The target is a bacterial response regulatory domain-containing protein.

Target sequence: MRKVLIIDDEPYILLMLKKMLEKAGYEVDLASNGKEGLDLFGKNAADLVITDIIMPDKEGLEIILEMKKQRPDLKIIAISGGGRISPESYLECATHFGASRVFQKPFKQKELVSAVNELIAQ

Starting minibinder: SNLSEAEVMARIAEWAKENNVPVFEAQQLYYVYEEAQGEGEGREELMELLDVRGLPASKEEFIKIVEQL

This is the structural model for those sequences.
């Protein structure tokens, strides 16, 4: 069974995505902050990581860099909060930090799950 | 439904501001509601639940409304 790690400081985002990904056949680990996310990542192999870019205690971009350093082929979906990411910022995240896809909040859950399916199938 | 997605999102943004809920969080919860109801379904009913209650709806109460689906 493929495993997805979700890192987001909003509990309802975590629960929503867990439900949808489990329904799609994935095992899901949840982290409510970047430190917990990196700890879980180091203990359990994930096939894909979904992380919020903006979190209070550790930036999601730093998490992406650390995870890609450890696993260069890791598929990462980055989520941007607050609606401030321009097209250039999306491209910068995908190119510079190694994110495979970027979504802006609010996002449609079906579109995110579809991206997970596509990236894992690669 | 008579309401467009843009009208729903604008009303939810107003509700969020009035109730000190982050706007994008409330709008994300609407997408959870829409997924459960079907695209475009239940918009007027949701607006009525948010507008006519005698008590302020909290984030937790909004989620309960969504979960009743």

Every structure and binding effect described here is a computed prediction, plausible perhaps, but not measured.

Problem: How does the binder swap K64E compare with the starting design, our first incumbent?

Solution: Predicted binding is essentially unchanged. Position 64, on the binder's fourth helix, makes no stable contact with the target as either lysine or glutamate, which may be why reversing its charge matters so little. The binder's Lys59 stops resting against target Tyr12, at no evident cost. The starting design stays.

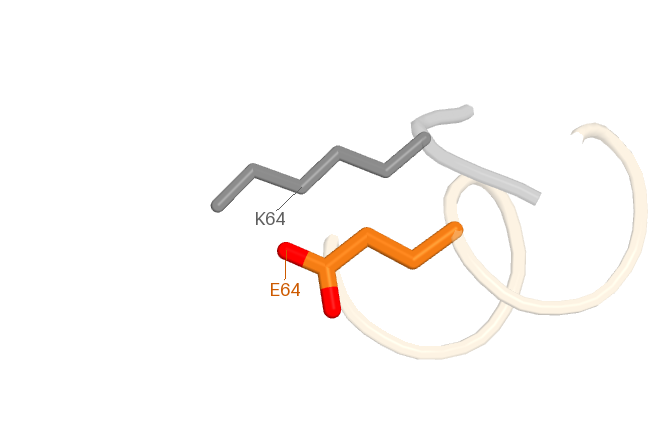
K64E has no target residue near enough to draw; close-ups show old side chains in gray, new ones in orange and target residues in blue. Each close-up shows one of several predicted models, with close polar atoms joined by dashes; the text goes by what most predictions agree on, which may be fewer bonds.

Problem: What happens with Q28D and Y31Q, both on the binder's second helix?

Solution: The pair is predicted to weaken binding. In the incumbent, Gln28 lies against target Ile13, Met16, Pro106 and Phe107 and hydrogen bonds to the Phe107 backbone, while Tyr31 covers the target loop from Pro106 to Lys108. The mutant has no reliable docked position. A short, charged aspartate and the loss of an aromatic ring could both suit this largely nonpolar patch poorly.

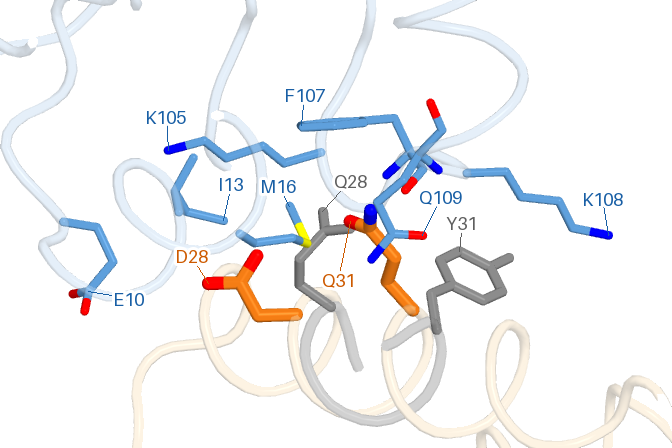
Q28D and Y31Q overlaid on the incumbent's pose, near target Ile13, Met16, Phe107 and Lys108.

Problem: How does a mutant with Q28V, E34K and K59L fare?

Solution: It is expected to be a weaker binder, and its placement is uncertain. Valine cannot make Gln28's side-chain hydrogen bond, and leucine cannot keep Lys59's salt bridge with target Glu10. The binder's Glu34 has no steady partner to lose. Either missing polar link might contribute.

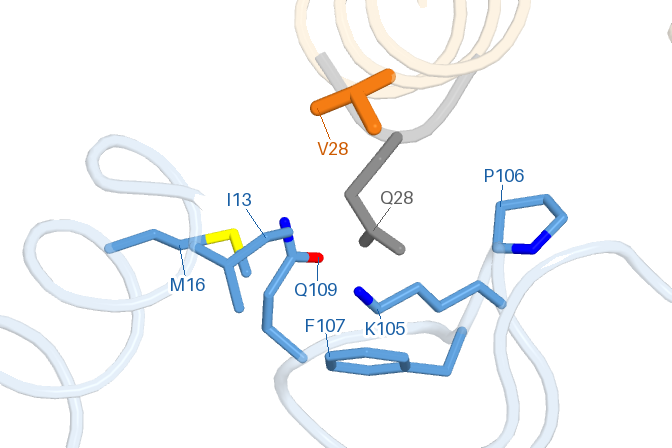
Q28V overlaid on the incumbent's pose, beside target Ile13, Met16, Pro106 and Phe107.

Problem: What do F24N, Q28K and Y31M do together?

Solution: They are expected to reduce affinity, and no convincing pose emerges. The binder's Phe24 normally rests on target Gly82 and Lys105, so this mutant strips away the aromatic rings on both sides of Gln28. It also puts a positive charge near a lysine-bearing target loop. The effects cannot be separated.

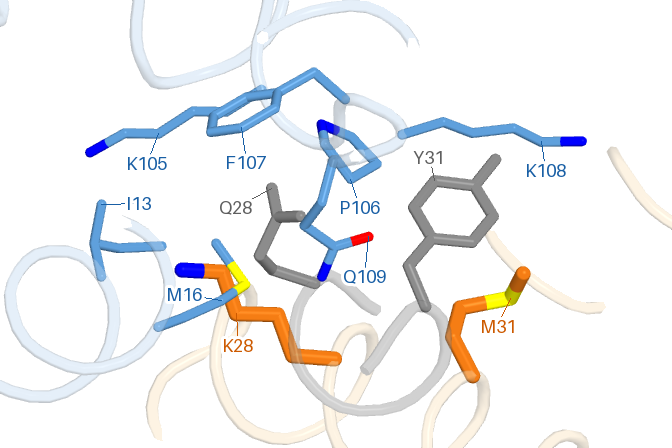
Q28K and Y31M overlaid on the incumbent's pose, with target Met16 and Lys105 through Gln109.

Problem: What about E45I, on the binder's third helix?

Solution: This swap is predicted to strengthen binding greatly. Glu45 has no stable target contact, and Ile45 only grazes target Lys19, but the binder settles into a different pose. Its Glu35 gains hydrogen bonds to the backbone of target Gln109 and Lys110, and its Glu39 forms a salt bridge with target Lys23, while Lys59 leaves target Tyr12. The benefit probably comes from this repositioning more than from isoleucine's own contact. The mutant becomes the incumbent.

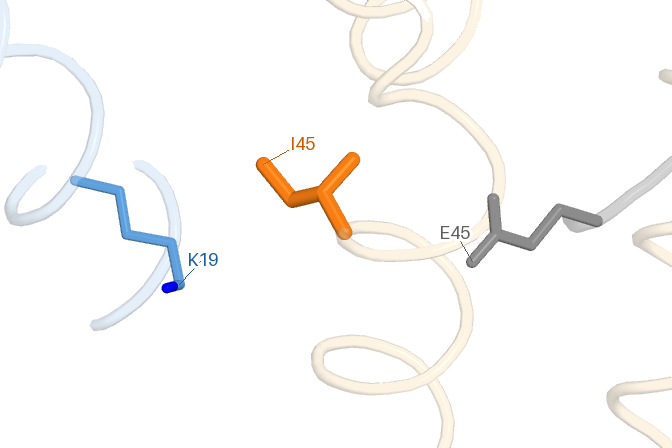
E45I beside target Lys19, with the old binder laid onto the new pose.

Problem: How do E25I and V32F on the second helix affect binding?

Solution: The mutant is expected to bind more weakly. Ile25 keeps Glu25's contact with target Tyr12 and removes a negative charge near target Glu10. Val32 touches target Met16 and Gln109, and Phe32 extends that to Tyr12, Ile13 and Phe107. However, the binder's Gln28 loses Met16, and its Glu35 loses the backbone hydrogen bonds. The larger ring may be displacing its neighbors, though it is not tested alone.

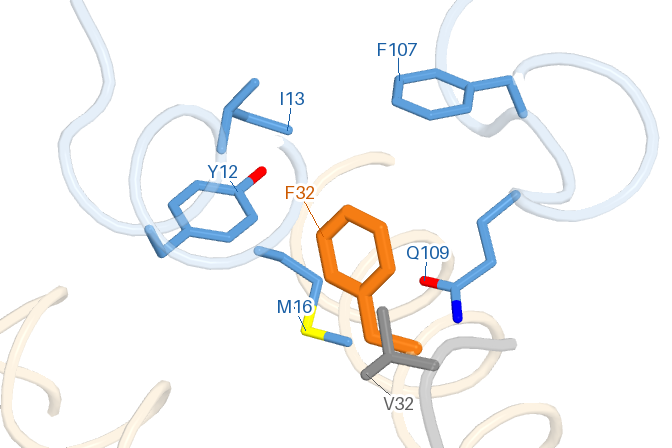
V32F among target Tyr12, Ile13, Met16, Phe107 and Gln109.

Problem: What follows from L29F on the second helix and P56N in a binder loop?

Solution: Together they are expected to enhance affinity. Phe29 sits against target Tyr12 just as Leu29 does, and an aromatic ring may be the better match for tyrosine. Position 56 has no lasting target contact before or after, although replacing proline could relax the loop. Neither swap can claim the gain alone, and both enter the incumbent.

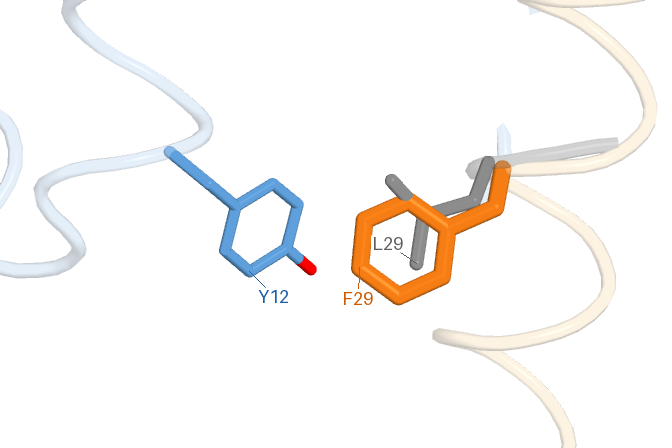
L29F next to target Tyr12.

Problem: Where does the combination of E25N, Q28L and V52R lead?

Solution: Predicted binding becomes much weaker, with no dependable pose. Leucine gives up Gln28's hydrogen bond to target Phe107. On the third helix, a long, charged arginine replaces Val52, which nestles against target Pro11 and Tyr12. Those changes could well outweigh any relief from removing Glu25's charge near target Glu10.

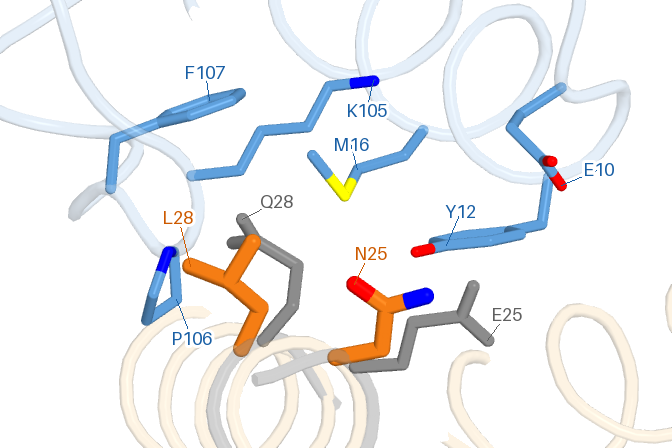
Q28L and E25N overlaid on the incumbent's pose, near target Glu10, Tyr12, Met16 and Phe107.

Problem: What is the effect of F24W with Q27M?

Solution: These swaps are predicted to weaken binding. Trp24 retains Phe24's contacts with target Gly82 and Lys105 and also reaches Pro106, which Met27 touches just as Gln27 does. The binder's Glu25 and Glu35 even gain hydrogen bonds to target Tyr12 and Gln109, respectively. The contacts do not explain the decline.

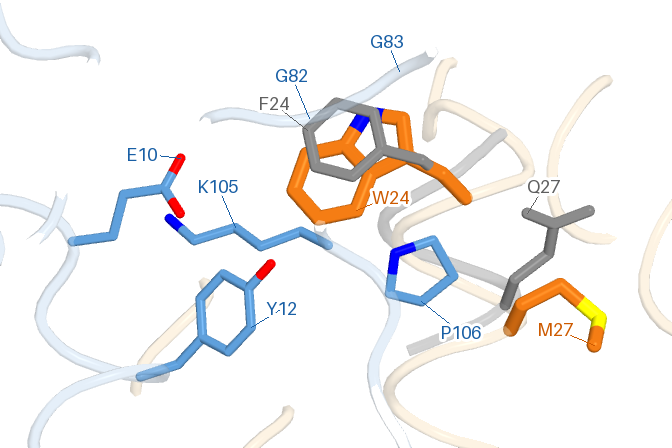
F24W and Q27M near target Gly82, Lys105 and Pro106.

Problem: How does the binder respond to Y30F, E35D and E60Q?

Solution: The mutant is expected to be a stronger binder. Positions 30 and 60, on the second and fourth helices, have no steady target contact in either form. The shorter Asp35 still touches target Gln109 but gives up Glu35's packing on Lys110 and its backbone hydrogen bonds. Those bonds appear dispensable here, and the contacts leave the gain unexplained. All three swaps join the incumbent.

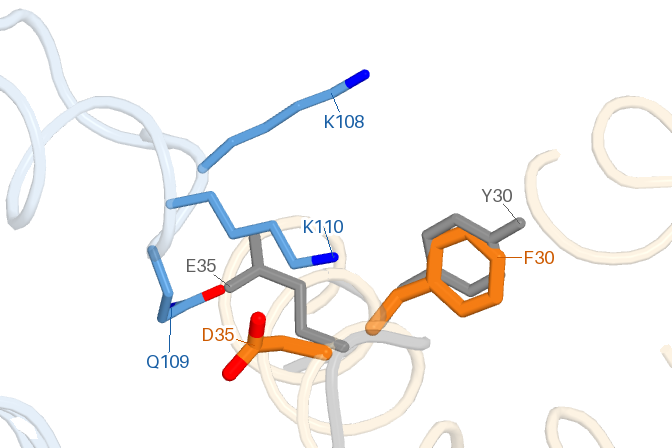
E35D and Y30F, with target Lys108, Gln109 and Lys110.

Problem: What comes of pairing F24E with V66I?

Solution: Expected affinity drops sharply. Glu24 still touches target Lys105 and hydrogen bonds to the Gly82 backbone, but it loses the ring's packing on Gly82 and brings a negative charge close to target Glu10. Position 66, on the fourth helix, makes no steady target contact either way, so repulsion and lost packing at 24 are the likelier causes.

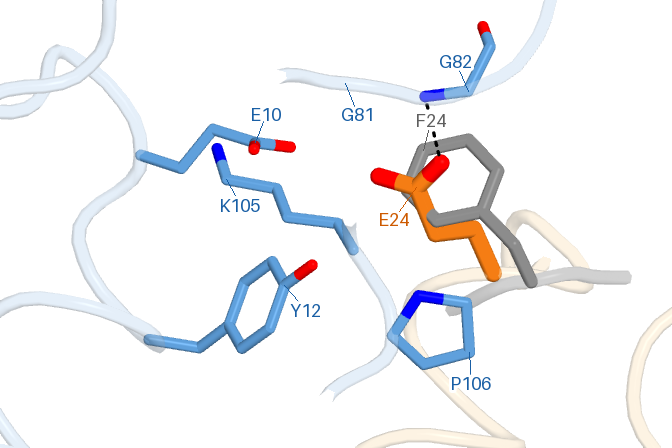
F24E near target Glu10, Gly82 and Lys105.

Problem: What does V32E do by itself?

Solution: It is predicted to weaken binding. Glu32 keeps Val32's contact with target Met16 and adds packing and a hydrogen bond with Gln109, but the binder's Gln28 loses its packing on target Phe107. The new bond probably cannot repay the cost of placing a charge against methionine and disturbing a neighbor.

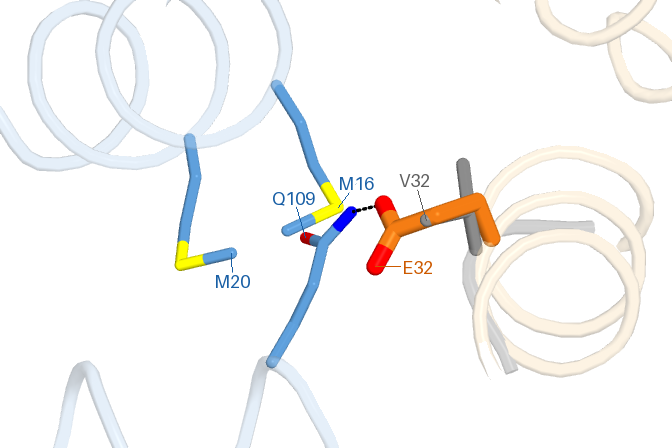
V32E with target Met16, Met20 and Gln109.

Problem: How do F29H, E48K and L49F work out?

Solution: A far weaker binder is predicted, in a shifted pose. His29 leaves target Tyr12 for Glu10 and Ile13. On the third helix, Glu48 normally touches target Leu15 and forms a salt bridge with Lys19, while Leu49 lies on Leu15 and Met16. Lys48 instead meets Tyr12, which Phe49 only brushes, and the binder's Gln28 slips off target Met16 and Pro106. Charge reversal and altered packing may both drive the slide.

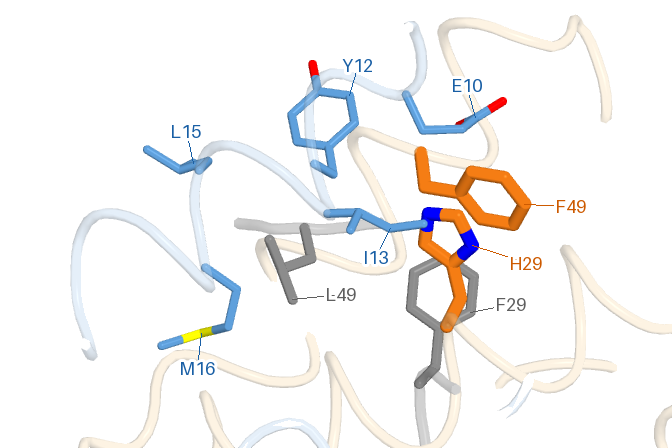
F29H and L49F, with target Glu10, Tyr12, Ile13, Leu15 and Met16.

Problem: What about L49Y alone?

Solution: This swap is expected to reduce affinity greatly. Tyr49 keeps Leu49's contacts with target Leu15 and Met16, reaches Lys19 and hydrogen bonds to the Met16 backbone. The added contacts do not account for the loss, but a bulky ring with a polar tip may fit this nonpolar spot less comfortably than leucine.

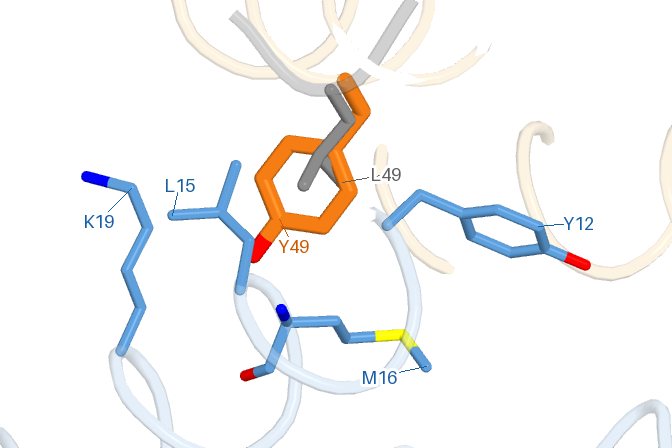
L49Y against target Leu15, Met16 and Lys19.

Problem: What happens when F29L, D35L and E48K are combined?

Solution: The mutant is predicted to bind much more weakly and cannot be placed with confidence. Leu29 undoes an earlier swap beside target Tyr12, Leu35 puts a greasy side chain where aspartate meets polar target Gln109, and Lys48 turns an attraction to target Lys19 into a likely repulsion. Any of these could contribute.

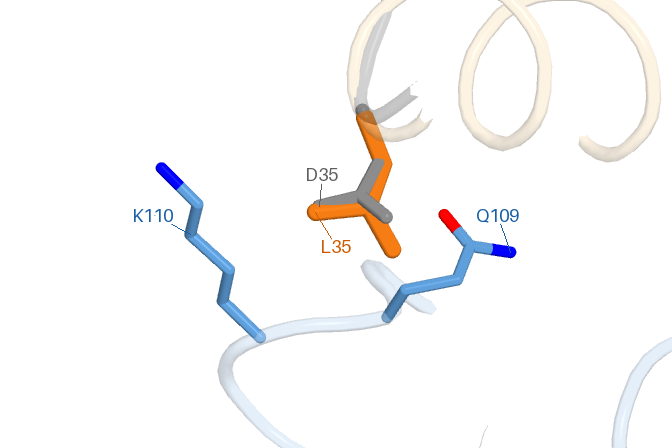
D35L overlaid on the incumbent's pose, beside target Gln109 and Lys110.

Problem: And the combination of F29H, D35A and E48K?

Solution: Binding is expected to weaken severely. Ala35 still touches target Gln109, but His29 and Lys48 hold no steady contacts, forfeiting those with target Tyr12, Leu15 and Lys19. New salt bridges, from binder Glu5 to target Lys108 and binder Glu41 to target Lys19, do not rescue it. Every E48K mutant so far also replaces Phe29, so the blame cannot be divided.

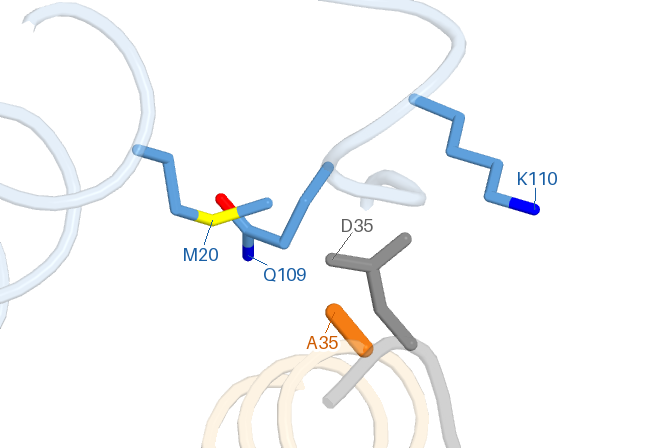
D35A with target Met20, Gln109 and Lys110.

Problem: How do Q28S and V32T change things?

Solution: They are predicted to weaken binding substantially. Ser28 only skims target Pro106 and Gln109, losing Gln28's contact with Met16 and both its packing and its hydrogen bond with Phe107. Thr32 stays on target Met16 and adds a hydrogen bond to Gln109. Serine seems too short for its site, though the extra polarity at 32 may also hurt. The incumbent stays.

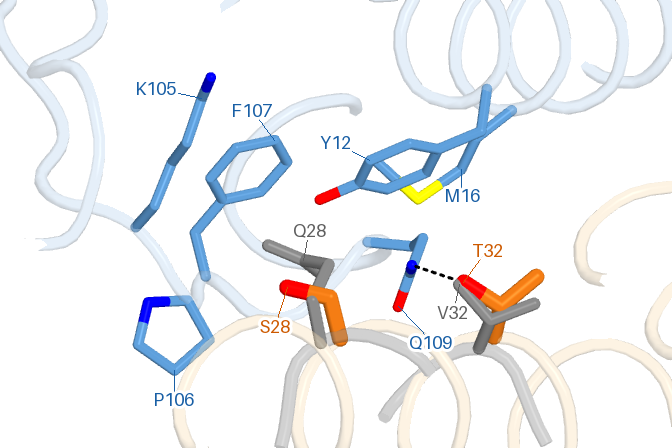
Q28S and V32T near target Met16, Pro106, Phe107 and Gln109.

The best design overall carries L29F, Y30F, E35D, E45I, P56N and E60Q. It is predicted to bind far more strongly than the start, with a confidently modelled interface.

Final sequence: SNLSEAEVMARIAEWAKENNVPVFEAQQFFYVYEDAQGEGEGREILMELLDVRGLNASKQEFIKIVEQL

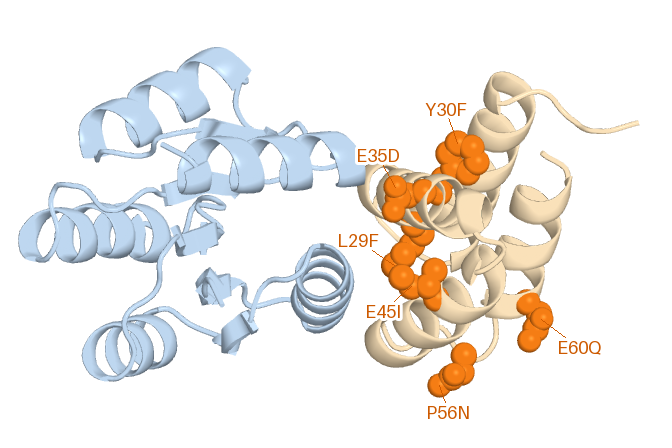
The final complex, with the target in pale blue, the binder in pale orange and side chains that differ from the start as orange spheres.

The predictions favor a binder whose second helix runs along the target's Lys105 to Gln109 stretch, with Phe24 on Gly82 and Lys105, Gln27 on Pro106 and Tyr31 over Pro106 to Lys108. At the center they favor Gln28, which combines packing with a hydrogen bond to the Phe107 backbone. Every mutant replacing it does worse, though always alongside other swaps.

The target's Pro11, Tyr12, Leu15 and Met16 appear to want nonpolar partners of the right size: the binder's Phe29, Val32, Leu49 and Val52. Isoleucine at binder position 45 gives the clearest predicted gain, probably by changing the pose. Acidic side chains suit the edges, with binder Glu48 and Glu39 meeting target Lys19 and Lys23, and Asp35 beside target Gln109.

The predictions disfavor glutamate at binder position 32 and tyrosine at 49. Less conclusively, they argue against an acid at 24 near target Glu10, lysine at 48, and larger rings at 24, 32 or 49. Extra contacts and hydrogen bonds do not by themselves mean stronger predicted binding.